A phenylalanine in a loop, flanked by a tyrosine and a pair of aspartates, marked one side of the binding site on the cyclin-dependent kinases regulatory subunit of flowering plants (Mesangiospermae). From there the site ran across strands bearing aromatic and aliphatic side chains to a loop with a histidine, a proline and a glutamate.

The target sequence was: MGQIQYSEKYFDDTYEYRHVVLPPDVAKLLPKNRLLSENEWRAIGVQQSRGWVHYAIHRPEPHIMLFRRPLNYQQQQENQAQQAMLAK

The starting binder, an antibody Fv, was: VH: QVQLQQSGPRLVRPSQTLSLTCAISGDSRSKRRYIWSWIRQSPSRGLEWLGRTAVGSSRRDDYAVSVKSRITVNPDTSRNQFTLQLNSVTPEDTALYYCARLGFIPGSPFHYFAYWGQGTLVTVSS VL: QSALTQPASVSGSPGQSITISCTGTSSDVGSIGGISWYQQHPDKAPKVLLYELTKRASGVSSRFSGSKSGNTASLTISGLQAEDQADYHCSSPTLGSKWVFGGGTKLTVL

Modelled complex:
């Protein structure tokens, strides 16, 4: 039916951001006024790499989901993996 | 104070390439992760968004369907500038051209054109 | 042809309130809630007045307000002043990170 639309990334000094526009049939699955966990938004069909947090609700257009993750997420994941390999 | 200063030729012949430059000043962060855009204005079409480039960890470009086969927006972070190239121009490309920077506020998905250049009137004729 | 429709002109007298409409179709406008409004005086670049329908940009008078009804966004100017005589443009993001503008409205202050 309708396609989920993914915005480009945009940034401030702390986070990278993305928003996702849900078609009506998917938007019906959203609970009102509640942020979704990663498992929950994957279950409704949102597909994106790890680390994205549904951080805010845009109430005038609730079918638009707002995501962010730490600015250098990829580098932070590499650093954490290296630390886990070295740590006991 | 962020300021956008435009430069480039005011007369271009049909079939040639229109090239405009937008220089950014007044913000030490202007090279950073902003979205830079070109918009033009003519009496017959009003304001028309042409395209943009976004520079961050990777470059991201998008263009209006009406011009996407002919347009390129290029950042030049070393000179704190970005440029418009529009190939194969015709008299219908005669317009007042603006560069602009998009802004946003966290908690909103919507960007708006927060800063504008002064405008460059470009005439395309023989 | 613009995906956002504005009246070509509106007029009012000093002290009055006027409203400028901006109507989109749902297929041409990604979200009416993303409407922004720009004021443009002759020989000047546009200047943002409102974004996200109702939020005023820094330094913009509270005489400028925004609202929506259905697929129509509205800019209202109260206490009309001579310097409000200008062109007014609405803009909306569309899917795929693109933007459209309305055709513009010329406001004449009589």

Residues are numbered sequentially along each chain, without an antibody numbering scheme, and those labelled heavy or light belong to the binder. All structures and binding outcomes were computational estimates, and none was measured.

In the starting model, CDR-H3 covered the middle of the site. Heavy Phe104 lay against target Tyr10, Phe11 and Tyr17, while heavy Pro109 nestled among target His19, His58, Ile64 and Leu66. On the flanks, CDR-H2 met target Glu8 and CDR-L1 met target Glu61.

The first mutant changed light glutamate 52 to lysine in CDR-L2 and was a far poorer predicted binder. The glutamate had only grazed target His58, and the lysine could not be placed with confidence. Reversing the charge may have upset the local electrostatics, though so faint a contact hardly explained so large a loss.

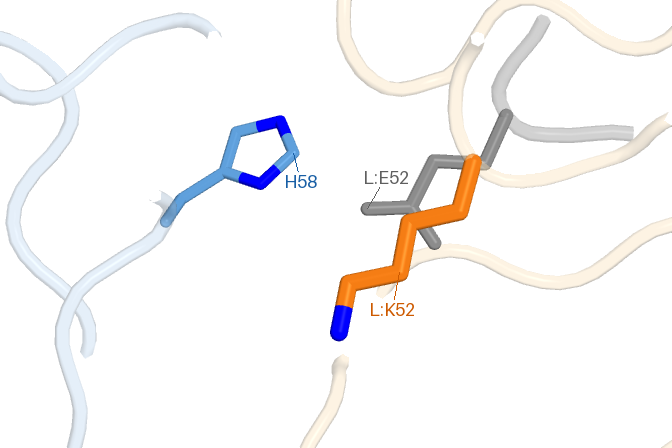
Light glutamate 52 to lysine, with the old side chain in gray, the new one in orange and target His58 in blue. Throughout, dashed lines are the polar contacts of just the one model drawn; the text follows the consensus of the predictions, so the two can differ.

Mutating heavy phenylalanine 110 to tyrosine in CDR-H3 was predicted to be helpful. The phenylalanine had rested on target His58 and Ile64, whereas the tyrosine lay against target Glu61 and hydrogen-bonded to it. The backbone of light Gly33 lost its own bond to that glutamate. A hydroxyl is a good donor to a carboxylate, which probably made the exchange worthwhile. This mutant became the best design so far.

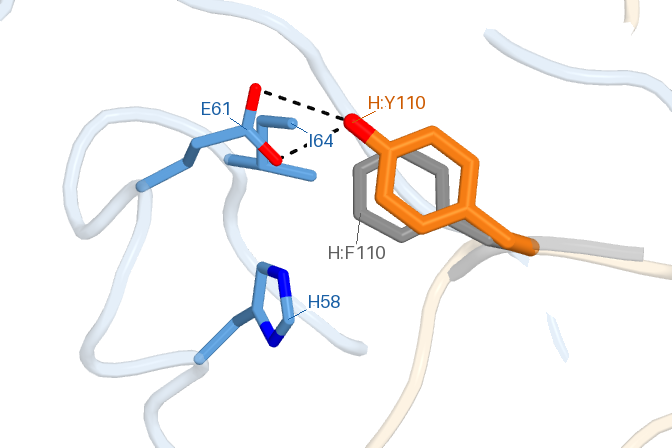
Heavy phenylalanine 110 to tyrosine, beside target His58, Glu61 and Ile64.

In CDR-H1, heavy tyrosine 34 to leucine left predicted binding about the same. The tyrosine had brushed target Phe11, and the leucine made no lasting contact, so the ring apparently contributed little. The mutation was not kept.

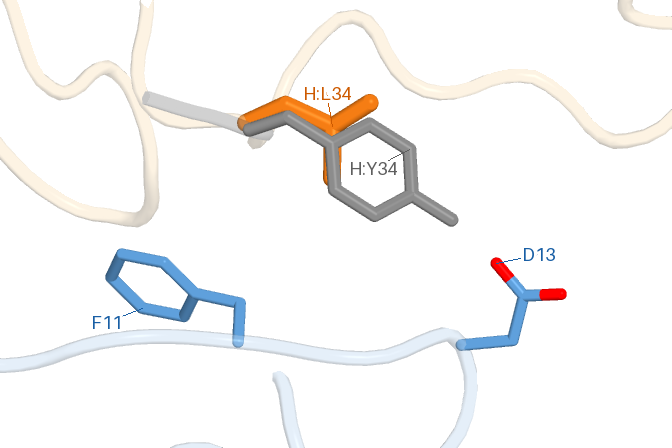
Heavy tyrosine 34 to leucine, near target Phe11 and Asp13.

Changing heavy glycine 107 to alanine in CDR-H3 gave a much poorer predicted binder. The glycine backbone had hydrogen-bonded to target Tyr55. Alanine lost that bond and only skimmed target Tyr55, Ala56, His58 and Leu66, while neighbouring heavy Pro106 came away from target Tyr17. Glycine allows close approaches and backbone angles that other residues resist, so even a methyl group may have displaced the loop.

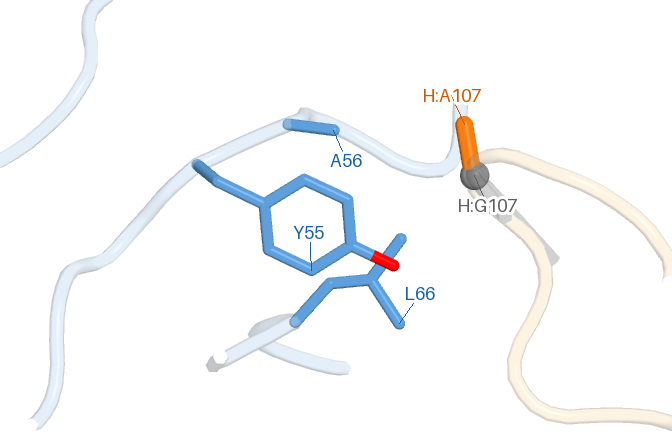
Heavy glycine 107 to alanine, with target Tyr55, Ala56 and Leu66.

Heavy arginine 60 to histidine, in CDR-H2, was predicted to be harmless but brought no gain. Both side chains leaned on target Glu8, the arginine forming a salt bridge and the histidine a hydrogen bond. One polar contact seemed able to stand in for the other, and the arginine stayed.

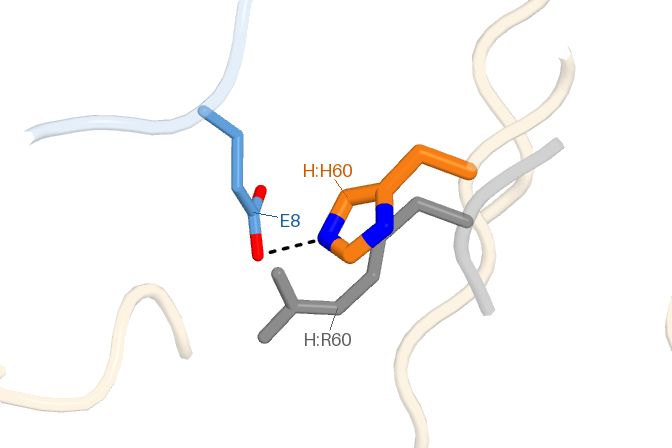
Heavy arginine 60 to histidine, next to target Glu8.

The mutant carrying light leucine 95 to tyrosine in CDR-L3 was neither a better nor a poorer predicted binder. Leucine had only a glancing contact with target Gln5, whereas tyrosine pressed against it and added a hydrogen bond. At the edge of a site, such a bond may do little more than replace one to water. Leucine was retained.

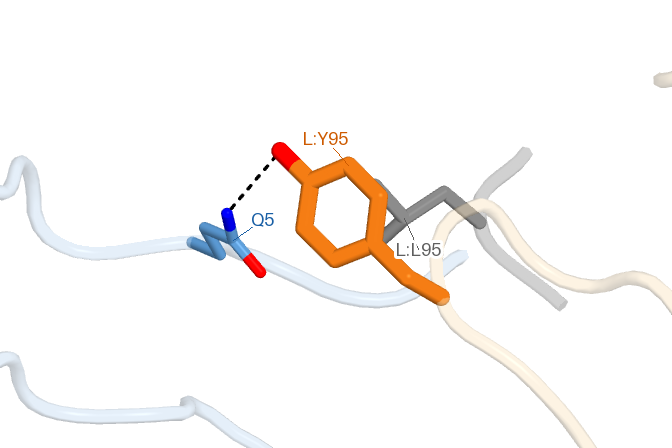
Light leucine 95 to tyrosine, beside target Gln5.

Mutating heavy alanine 54 to glutamine in CDR-H2 produced a better predicted binder. Alanine had made no stable contact, but the longer glutamine hydrogen-bonded to the backbone of target Lys9. This new hold on the target loop plausibly outweighed the loss of packing between heavy Arg33 and target Leu71. Heavy Gln54 was carried forward with heavy Tyr110.

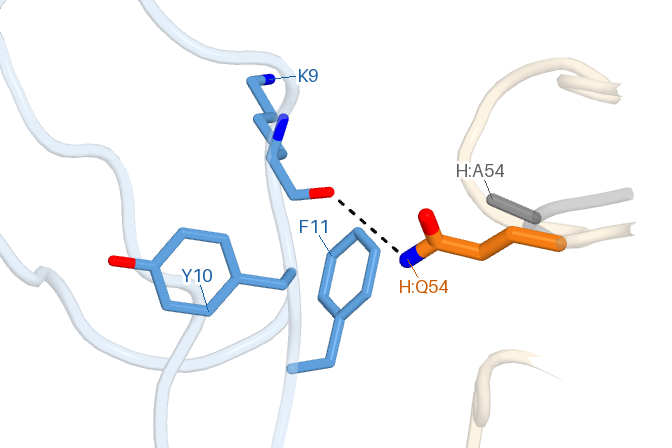
Heavy alanine 54 to glutamine, along target Lys9, Tyr10 and Phe11.

Heavy arginine 33 to lysine, in CDR-H1, was predicted to be harmful. Arginine had lain against target Phe11 and hydrogen-bonded to target Asn72. Lysine touched target Phe11 and Leu71 but lacked the bond. Positive charge alone was evidently not enough, perhaps because lysine has neither the flat face nor the multiple donors of a guanidinium group.

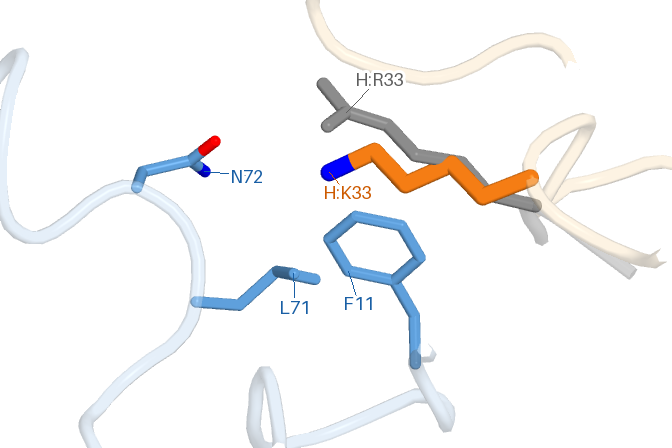
Heavy arginine 33 to lysine, with target Phe11, Leu71 and Asn72.

With heavy serine 108 changed to tryptophan in CDR-H3, the antibody became a far poorer predicted binder. The serine had lightly touched target Tyr10 and Leu66, and no reliable placement emerged for the tryptophan. Sparse contacts need not mean spare room, and the bulky indole probably did not fit between two closely engaged loop residues.

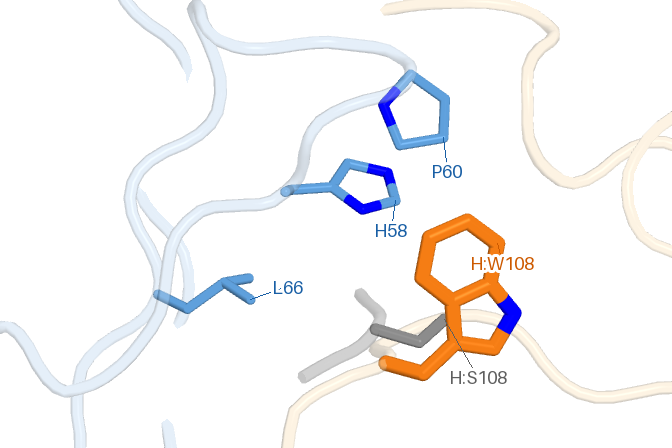
Heavy serine 108 to tryptophan, near target His58, Pro60 and Leu66.

Heavy glycine 56 to alanine, in CDR-H2, was predicted to be neutral. The methyl group turned a marginal contact with target Phe11 into proper packing, but heavy Gln54 lost its bond to the backbone of target Lys9. Gain and loss may have cancelled, and the best design so far kept its glycine.

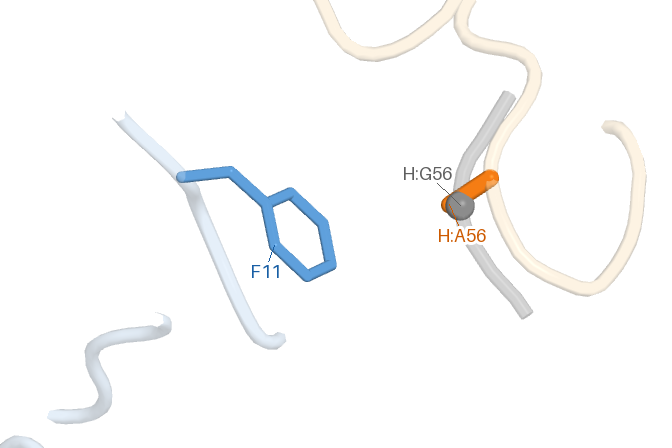
Heavy glycine 56 to alanine, beside target Phe11.

In CDR-L1, light glycine 33 to tyrosine made a better predicted binder. The glycine by then scarcely reached target Glu61, whereas the tyrosine settled against target Pro60 and Glu61. Heavy Arg33 also regained its contact with target Leu71. Aromatic rings pack well on proline, so covering this surface was a likely source of the gain. The mutation joined the two already kept.

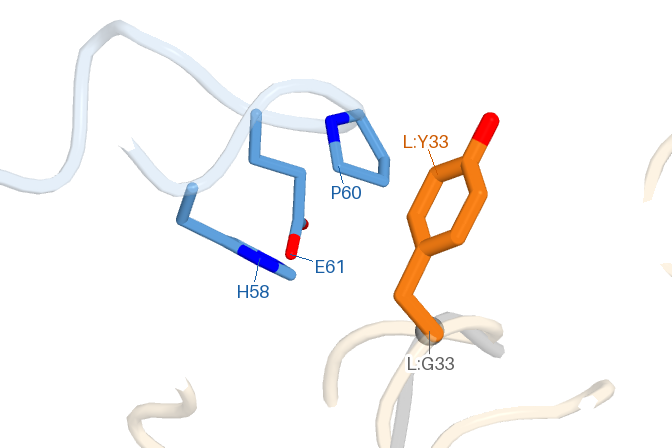
Light glycine 33 to tyrosine, with target His58, Pro60 and Glu61.

Changing heavy proline 109 to tyrosine in CDR-H3 was predicted to be very harmful. The tyrosine kept the contacts with target His19, His58, Ile64 and Leu66 and added a hydrogen bond to target Glu61. Heavy Gln54 and Tyr110 gained packing on target Phe11 and Glu61, respectively. However, heavy Phe104 left target Phe11, and light Glu52 lost the packing it had by then made with target His58. The compact, rigid proline may have held the loop in a shape that mattered more than the added contacts.

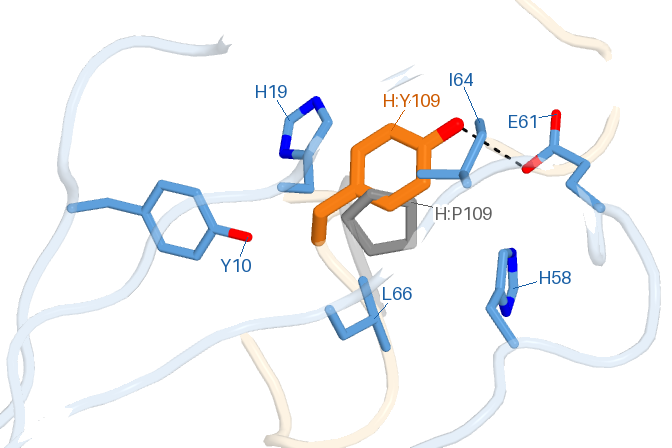
Heavy proline 109 to tyrosine, among target Tyr10, His19, His58, Glu61, Ile64 and Leu66.

The mutant with heavy glycine 107 changed to isoleucine was a much poorer predicted binder. Like alanine, isoleucine gave up the backbone bond to target Tyr55 for faint contacts with target Tyr55, Ala56, His58 and Leu66. The backbone of heavy Pro106 picked up a bond to target Tyr55, and heavy Gln54 met target Phe11, but these did not compensate. Losses with both a small and a large side chain suggested that this position needed glycine itself.

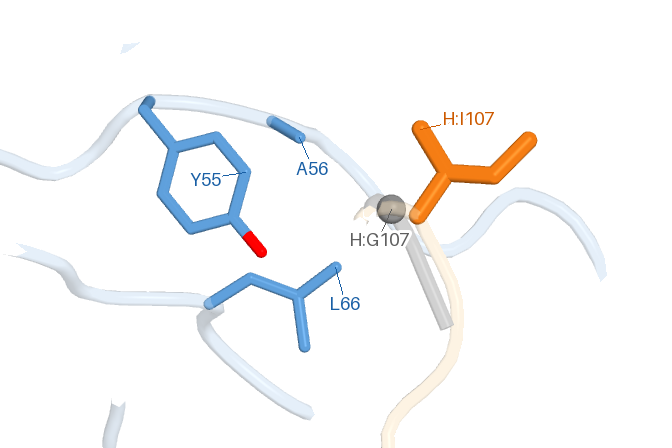
Heavy glycine 107 to isoleucine, with target Tyr55, Ala56 and Leu66.

Heavy arginine 33 to histidine was predicted to be harmless. Arginine had contacted target Phe11 and Leu71, and histidine kept only the former. Since a largely uncharged ring was tolerated where lysine was not, a flat group against target Phe11 may have mattered more than charge. With nothing gained, arginine remained.

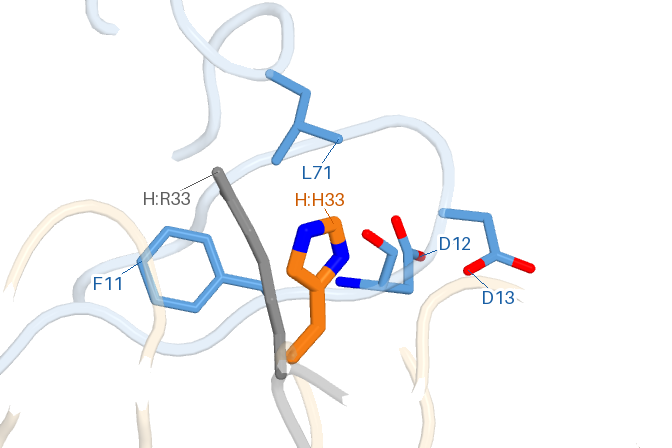
Heavy arginine 33 to histidine, near target Phe11, Asp12, Asp13 and Leu71.

Mutating light proline 93 to aspartate in CDR-L3 was predicted to be helpful. Neither residue made a steady contact with the target, and the differences appeared in the heavy chain. Heavy Arg32, Gln54 and Arg59 gained packing on target Asp12, Phe11 and Glu8, respectively. Meanwhile heavy Arg33 left target Leu71, and heavy Arg60 lost its salt bridge to target Glu8. The effect was presumably indirect, perhaps a shift in how the antibody sat, but the contacts did not reveal its cause. The mutation was kept.

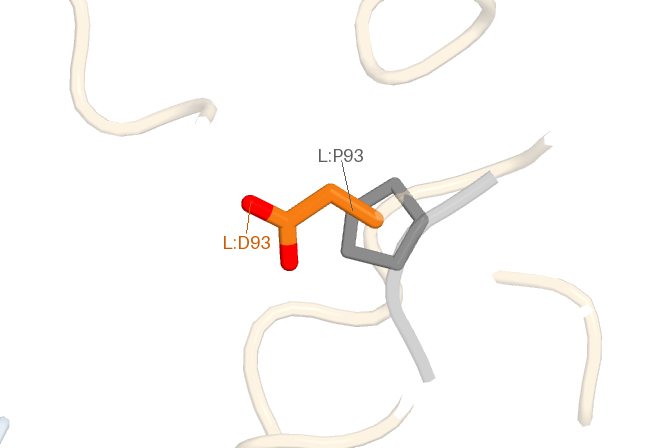
Light proline 93 to aspartate, with no target residue close enough to be drawn.

The best design overall combined heavy Gln54 and Tyr110 with light Tyr33 and Asp93. It was a far better predicted binder than the start, and its interface was modelled with confidence.

Its sequence was: VH: QVQLQQSGPRLVRPSQTLSLTCAISGDSRSKRRYIWSWIRQSPSRGLEWLGRTQVGSSRRDDYAVSVKSRITVNPDTSRNQFTLQLNSVTPEDTALYYCARLGFIPGSPYHYFAYWGQGTLVTVSS VL: QSALTQPASVSGSPGQSITISCTGTSSDVGSIYGISWYQQHPDKAPKVLLYELTKRASGVSSRFSGSKSGNTASLTISGLQAEDQADYHCSSDTLGSKWVFGGGTKLTVL

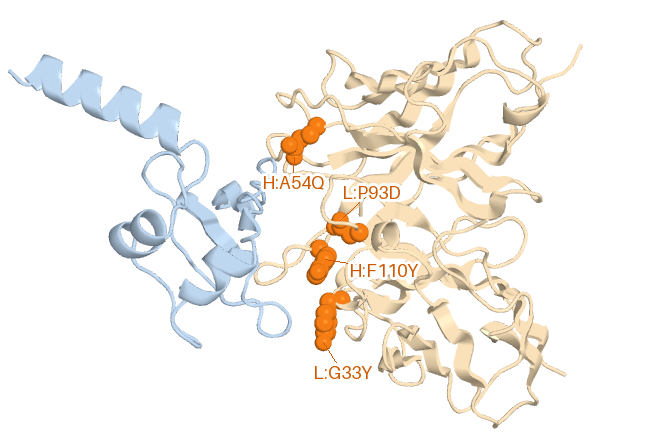
The whole final complex, with the target in pale blue, the binder in pale orange and the side chains that differ from the start as orange spheres.

Against this target, the predictions favored a closely fitted CDR-H3. It placed an aromatic ring at heavy 104 against target Tyr10, Phe11 and Tyr17, a glycine at heavy 107 to bond with target Tyr55, and a compact proline at heavy 109 among target His19, His58, Ile64 and Leu66. Around target Pro60 and Glu61, they favored tyrosines, one donating a hydrogen bond from heavy 110 and one packing from light 33. The loop around target Phe11 was best served by a polar side chain at heavy 54 long enough to reach its backbone and, apparently, a flat one at heavy 33. Its acidic residues, Asp13, Asp12 and Glu8, were met in the final model by heavy Arg29, Arg32 and Arg59. Away from the contact surface, aspartate was preferred to proline at light 93. The predictions argued against a side chain at heavy 107, large aromatic rings at heavy 108 or 109, and lysine at heavy 33 or light 52.